The starting design is a 92-residue helical minibinder set against a bacterial DUF3144 domain-containing protein. Every complex described here is a model, and every binding outcome is a prediction drawn from those models, not a measurement.

Target sequence: MSEAEKETTIFQLADQFIALANEINAKEQDVSKVGTALRFAASRFNAFEAALKSADLAAEKANALEWFTKEYKEMLKDNLDDHINNPPLSKELEAKEQEPAKDDAVQVFTK

Starting binder: SEEKRRRIREIKRRYRELFAGARVPTFEEQRELMEELAEVSDDPEEIVELAGKGPSQKYMLSYAESSLGEKPEERKEFYRRLIERLKEEIAR

Computed backbone of the complex, before any changes:
């Protein structure tokens, strides 16, 4: 109980967003659509953060763009390396099932 | 020792399985398995190697630093070495 009241880490906050993305993707079944939605959401909140921190956001716009994109690039690089070393199961399943799934689907509808 | 090696292999297998699913693993899931490994391992490098270059190293470092005082006295030196190694690896 008292440990649960400790200050929430950035990682614990990130996990809340990750859990929501997984839930949405389970329903949408479209990782590209979910990934795009996440980028829209993140950029809207980052612009809000920049607005709160800037006395003159128009003057700071170029600096904000550079800072956020550089930070995201480094985060993405690390996560890409993670998946290079640990590939998702769905990629393996797609390679395995493409041949028989396509044959079954074509056979059902073309015969 | 044989039981310890079996538990280490099983933890490493579960870590790989986190990434095999049709969903993104959480930082907490990765941290929990790294801590399970830290509880049984005699070599901090095993945790560093498991985390690889992924961002979970930073979370494990944050966890180890904040929880060091709560670790059993006989394990504190292991965690101090782990903290040092994680800092070095992140700084590379």
């Amino acid at each position: 109980m008292s440990e649960a009241e400790k200050e929430t880490t950035i990682f614990q906050l990130a996990d809340q967003f990750i859990a929501l993305a997984n839930e949405i993707n389970a329903k949408e079944q479209d990782v590209s659509k979910v990934g795009t939605a996440l980028r829209f959401a993140a950029s809207r909140f980052n612009a809000f953060e920049a607005a709160l921190k800037s006395a003159d956001l128009a003057a700071e716009k170029a600096n904000a763009l550079e800072w956020f994109t550089k930070e995201y690039k480094e985060m993405l690089k690390d996560n890409l390396d993670d998946h290079i070393n640990n590939p998702p199961l769905s990629k393996e399943l797609e390679a395995k099932e493409q041949e028989p799934a396509k044959d079954d689907a074509v056979q059902v509808f073309t015969k | 020792s044989e039981e310890k090696r079996r538990r280490i292999r099983e933890i490493k297998r579960r870590y790989r399985e986190l990434f095999a699913g049709a969903r993104v693993p959480t930082f907490e899931e990765q941290r929990e398995l790294m801590e399970e490994l830290a509880e049984v391992s005699d070599d901090p490098e095993e945790i560093v190697e498991l985390a690889g270059k992924g961002p979970s190293q930073k979370y494990m470092l944050s966890y180890a630093e904040s929880s060091l005082g709560e670790k059993p006295e006989e394990r504190k030196e292991f965690y101090r070495r782990l903290i040092e190694r994680l800092k070095e690896e992140i700084a590379r």

Binder residues R23 to E28, a loop and the start of helix 2, lie along the target helix bearing F11, A14, D15, I18 and N22. From binder helix 1, F19 and A20 reach target D82, N86 and L89. Binder helix 4 places P55 against target D78 and N79, K58 and Y59 against target F11, and E70 beside target K6.

## Mutant 1: A51I and S62E

Binder A51, in helix 3, grazes target D82, while S62 in helix 4 has no lasting contact. The calculation strongly disfavors this pair, so the starting design stays.

I51 only skims target D82, N85 and N86. E62 meets target F11, which binder K58 leaves. A bulky hydrophobic residue at 51 may suit that polar patch poorly.

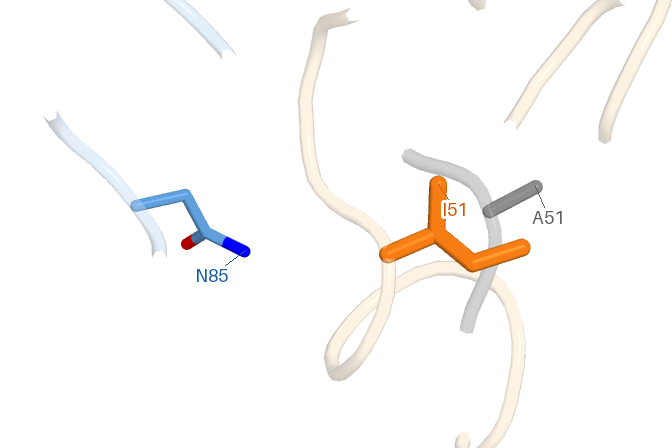
A51I beside target N85, with the old side chain in gray, the new one in orange and the target in blue. These views use one predicted model apiece and draw its polar contacts as dashes; the description keeps to bonds found in a majority of the models.

## Mutant 2: R23E and K53S

Both are binder loop residues: R23 rests on target N22, and K53 brushes target D78. The mutant ranks worse than the start.

E23 still meets target N22, and S53 lightly touches target D78, D81 and D82. Binder K58 loses target F11. Removing positive charge while adding a carboxylate probably costs something against so acidic a surface.

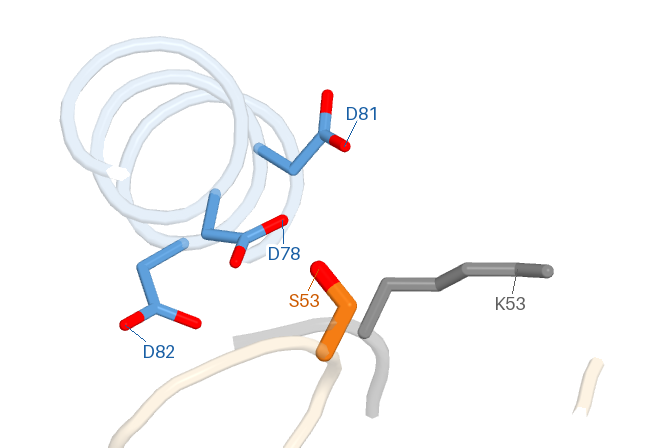
K53S with target D78, D81 and D82.

## Mutant 3: R23S and F27M

Binder R23 contacts target N22, while F27 in helix 2 spreads across target F11, A14, D15 and I18. Predicted binding is reduced.

S23 retains its contact. M27 keeps the backbone hydrogen bond to target D15 but packs only against target F11, suggesting that a flexible chain covers this patch less well than a broad ring.

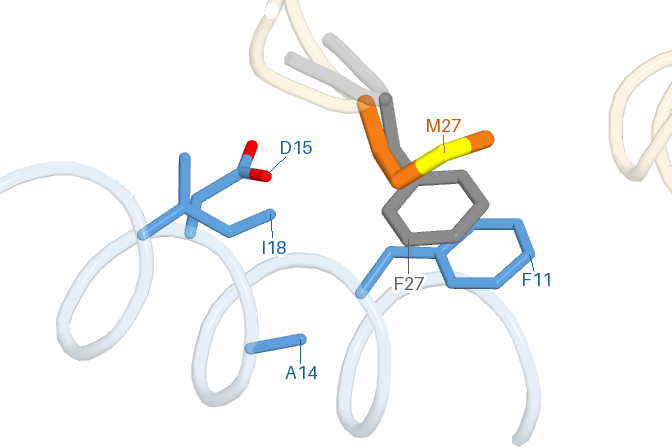
F27M with target F11, A14, D15 and I18.

## Mutant 4: F19Y and F27M

Binder F19 lies against target D82 and N86, and F27 covers the target patch from F11 to I18. Together, these replacements are expected to hurt.

Y19 adds a hydrogen bond to target D82 and reaches target H83, but M27 misses target A14 and I18. That lost packing, along with contacts shed by binder P55 and K58, may outweigh anything tyrosine offers.

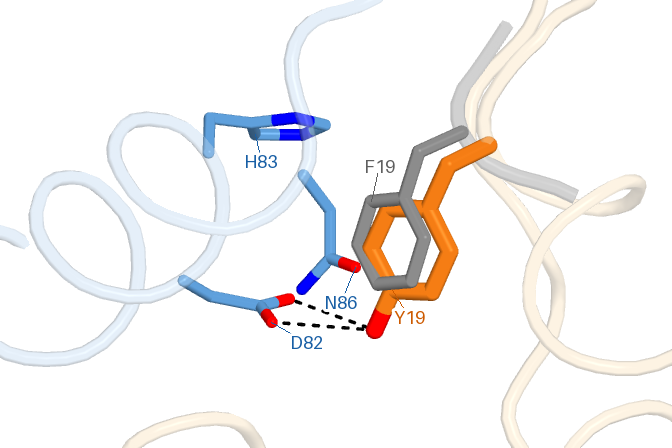
F19Y with target D82, H83 and N86.

## Mutant 5: F27N and Y59P

Both binder rings touch target F11, and F27 also covers target A14, D15 and I18. The combination is predicted to be deleterious.

N27 gains a hydrogen bond to target D15 but gives up A14 and I18, apparently a poor trade. P59 still touches target F11, though proline could strain helix 4.

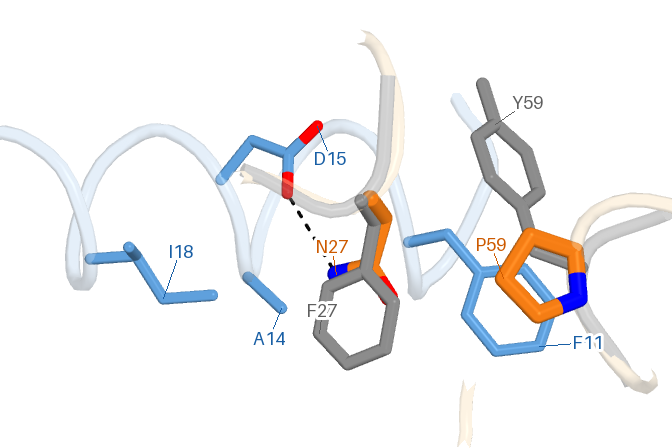
F27N and Y59P with target F11, A14, D15 and I18, the old binder overlaid on the new pose.

## Mutant 6: P55A and S62E

In binder helix 4, P55 sits on target D78 and N79, while S62 has no regular partner. This mutant ranks better and becomes the best design so far, carrying both replacements forward.

A55 keeps the packing and forms backbone hydrogen bonds with target D78 and D82. The backbones of binder K53 and S56 now bond to target N85 and D82, respectively. E62 settles against target F11, binder K58 shifts from there to target D78, and binder E28 ends up near target D15.

Unlike proline, alanine has a backbone NH to donate, which plausibly enables this network. S62E also appeared in mutant 1, hinting that P55A matters more, but neither is tested alone.

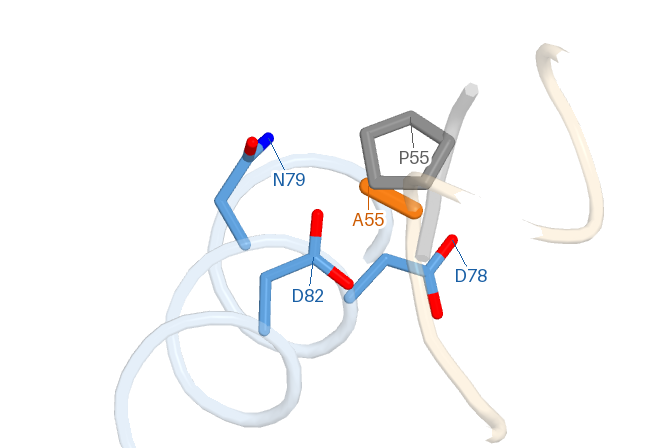
P55A with target D78, N79 and D82.

## Mutant 7: Y59K and E70R

Binder Y59 leans on target F11, and E70 forms a salt bridge with target K6. Compared with the best design so far, the pair is disfavored.

K59 still reaches target F11, but R70 finds no stable partner. The broken salt bridge, the missing aromatic face or both could be responsible.

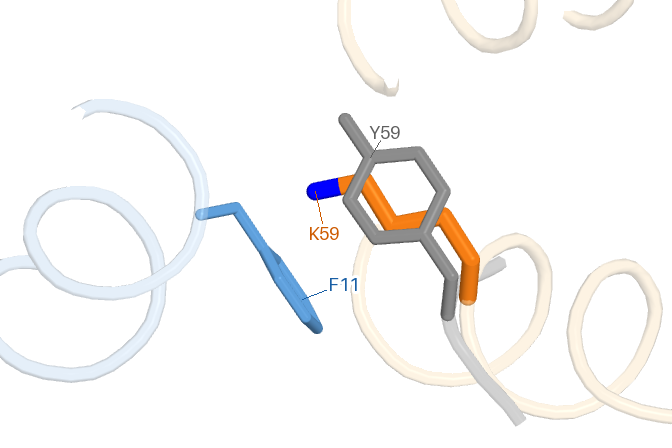
Y59K beside target F11.

## Mutant 8: A20K and E28P

Binder A20 and E28 hydrogen-bond through their backbones to target L89 and D15, respectively. Predicted binding is sharply reduced.

K20 keeps its bond and adds a salt bridge to target E92. P28, lacking an amide hydrogen, loses the bond to target D15. Binder T26 also comes off target D15, and F27 off target A14 and I18, so disruption at the start of helix 2 is the likely cause.

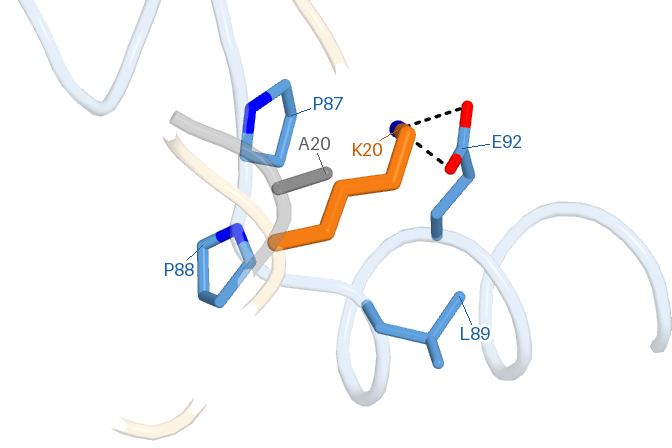
A20K with target P87, P88, L89 and E92.

## Mutant 9: F27R and K58R

Binder F27 covers target F11, A14, D15 and I18, while K58 both packs against and forms a salt bridge with target D78. The mutant ranks far worse.

R27 keeps its backbone bond but packs only against target F11. R58 retains the salt bridge without the packing. Putting a charge over the largely nonpolar patch is probably the greater problem.

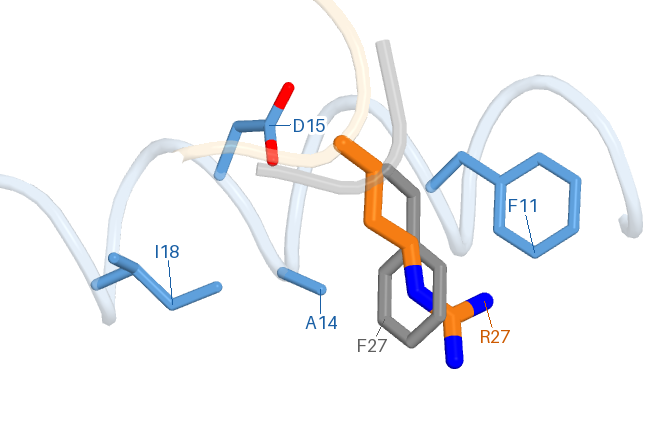
F27R with target F11, A14, D15 and I18.

## Mutant 10: F19W and E28K

At this stage binder F19 rests only on target N86, and E28 bonds through its backbone to target D15, bringing like charges close. The calculation favors this pair, and both replacements join the best design so far.

W19 spans target D82, H83 and N86. K28 preserves the backbone bond and removes the charge conflict, without forming a salt bridge. Broader packing and reduced repulsion may both contribute.

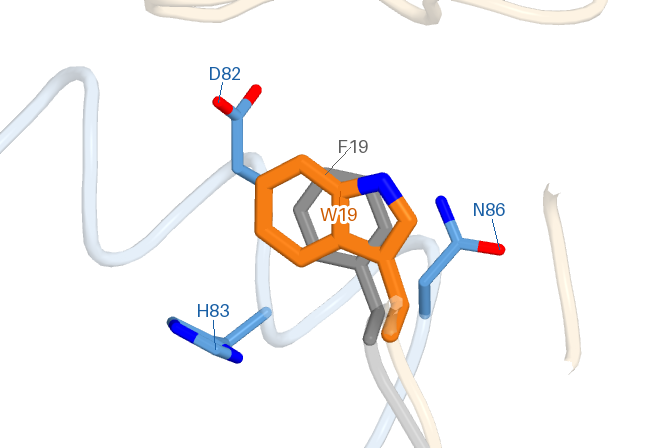
F19W with target D82, H83 and N86.

## Mutant 11: R16N and K58Y

Binder R16, in helix 1, just reaches target N86, and K58 pairs with target D78. These replacements are expected to hurt considerably.

N16 remains peripheral, while Y58 loses the salt bridge and only grazes target D78. That carboxylate seems to prefer a positive partner, though losing the charge at 16 could matter too.

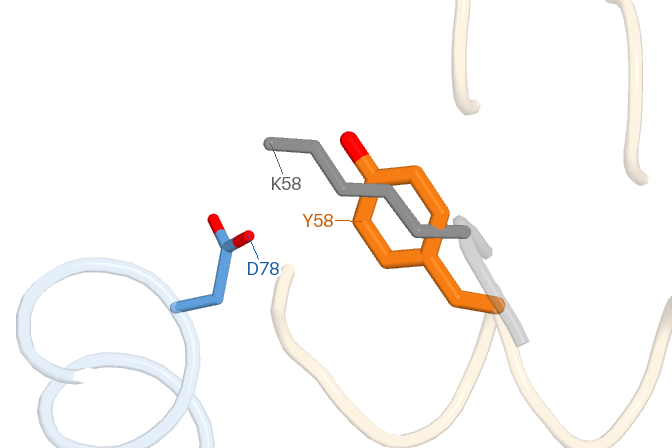
K58Y beside target D78.

## Mutant 12: Y15H and Y59I

Binder Y15, in helix 1, makes glancing contact with target N86, and Y59 lies on target F11. The result is predicted to be strongly deleterious.

H15 and I59 keep those same partners, and only binder A55's packing against target N79 disappears. The contacts do not explain so large a drop.

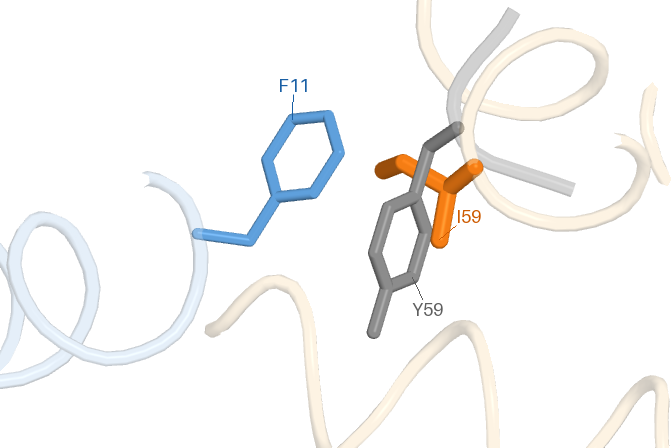
Y59I beside target F11.

## Mutant 13: T26A and K28S

Target D15 is met by both binder residues, loop residue T26 through packing and K28 through its backbone. This mutant ranks worse than the best design so far.

S28 adds a hydrogen bond to target D15, but A26 hardly reaches it. The extra bond apparently cannot offset the lost packing and positive charge. Threonine often caps a helix from such a position, which may also matter.

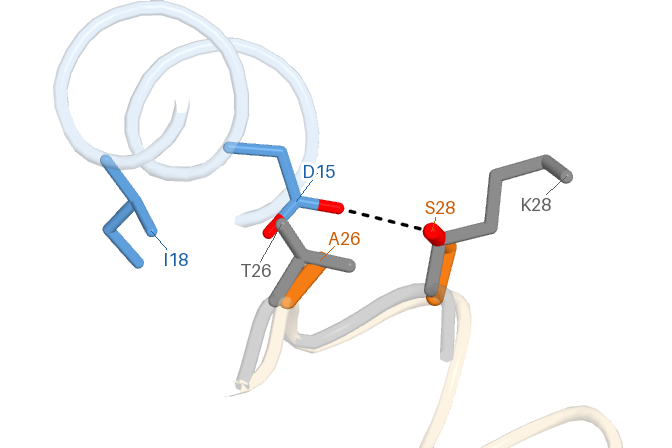
K28S and T26A with target D15 and I18.

## Mutant 14: S56H and E62D

In binder helix 4, S56 hydrogen-bonds to target D82 through both backbone and side chain, and E62 contacts target F11. The pair is heavily disfavored.

H56 merely brushes target D82, and D62 leaves F11 to graze target A4. The binder shifts, picking up some packing elsewhere but losing backbone bonds to target D78, N85 and L89. Histidine may be too large for the spot serine fills.

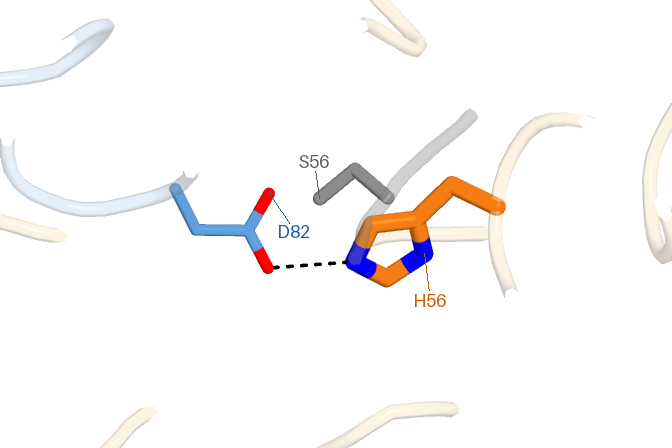
S56H beside target D82.

## Mutant 15: V24E and G54R

Binder loop residue V24 sits on target I18 and bonds through its backbone to target N22. G54, in the loop before helix 4, skims target D78, D81 and D82. Predicted binding is greatly reduced.

The binder cannot be placed reliably, so there are no new contacts to interpret. A carboxylate against isoleucine could be costly, as could a large side chain in a glycine turn.

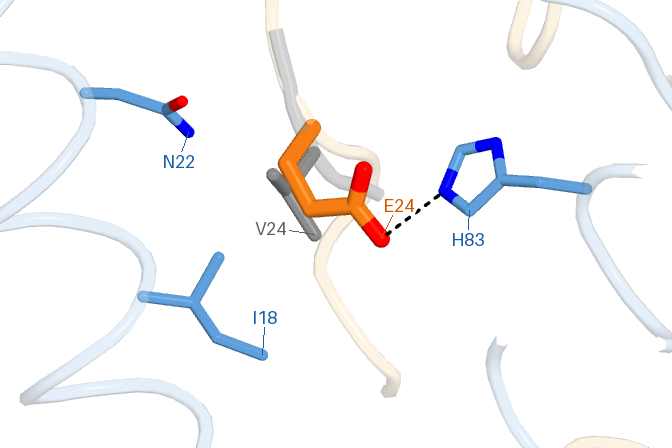
V24E with target I18, N22 and H83.

## Mutant 16: G52S and E70V

Binder loop residue G52 lightly touches target D82 and N85, while E70 by now has no persistent contact. The mutant ranks much worse.

Neither new residue engages the target steadily. The binder moves, bringing Y59 onto target M75 while breaking the K53 bond to target N85 and the K58 salt bridge to target D78. The loop may need glycine's conformational freedom, although an effect of V70 cannot be excluded.

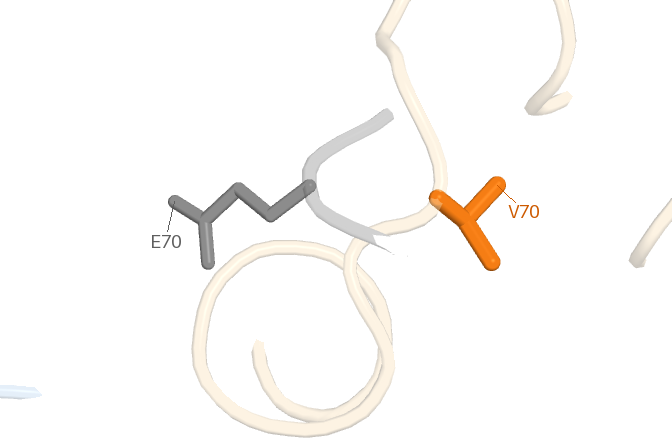
E70V with the old binder overlaid on the new pose and no target residue near enough to draw.

## What this target wants

The best design overall is mutant 10, carrying F19W, E28K, P55A and S62E. It ranks far better than the start, and its interface is predicted with confidence.

Final binder: SEEKRRRIREIKRRYRELWAGARVPTFKEQRELMEELAEVSDDPEEIVELAGKGASQKYMLEYAESSLGEKPEERKEFYRRLIERLKEEIAR

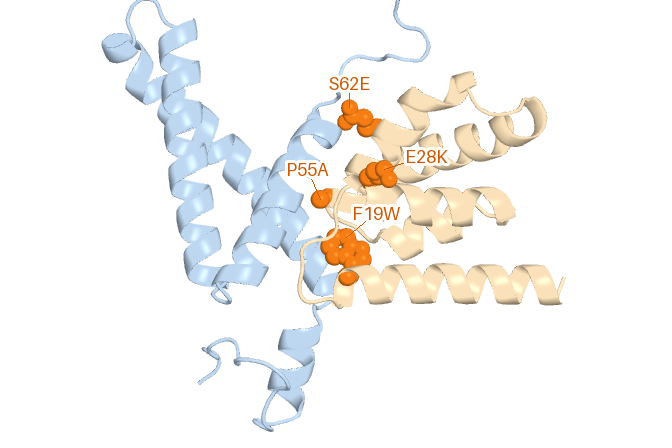
The final complex, with the target in pale blue, the binder in pale orange and side chains that differ from the start as orange spheres.

Because the replacements come in pairs, preferences at single positions are inferences. On the target's F11, A14 and I18 patch, the predictions favor hydrophobic cover from binder F27, flanked by V24 and Y59, with E62 also reaching target F11. Around target D15, they favor threonine at binder position 26 and, at 28, a lysine that keeps the backbone NH available without repelling the aspartate.

Along the target's D78 to N86 stretch, they favor a broad tryptophan at binder position 19, alanine rather than proline at 55, a small hydrogen-bonding serine at 56 and lysine at 58. Backbone bonds from binder A20 and K53 to target L89 and N85 complete the interface, and the glycines at 52 and 54 look worth keeping.

The predictions disfavor designs that remove the rings at binder positions 27 or 59, put proline at 28, crowd the turn into helix 4 or strip positive charge facing this acidic target. An added hydrogen bond or salt bridge does not rescue the mutants that give up packing around target D15 and I18.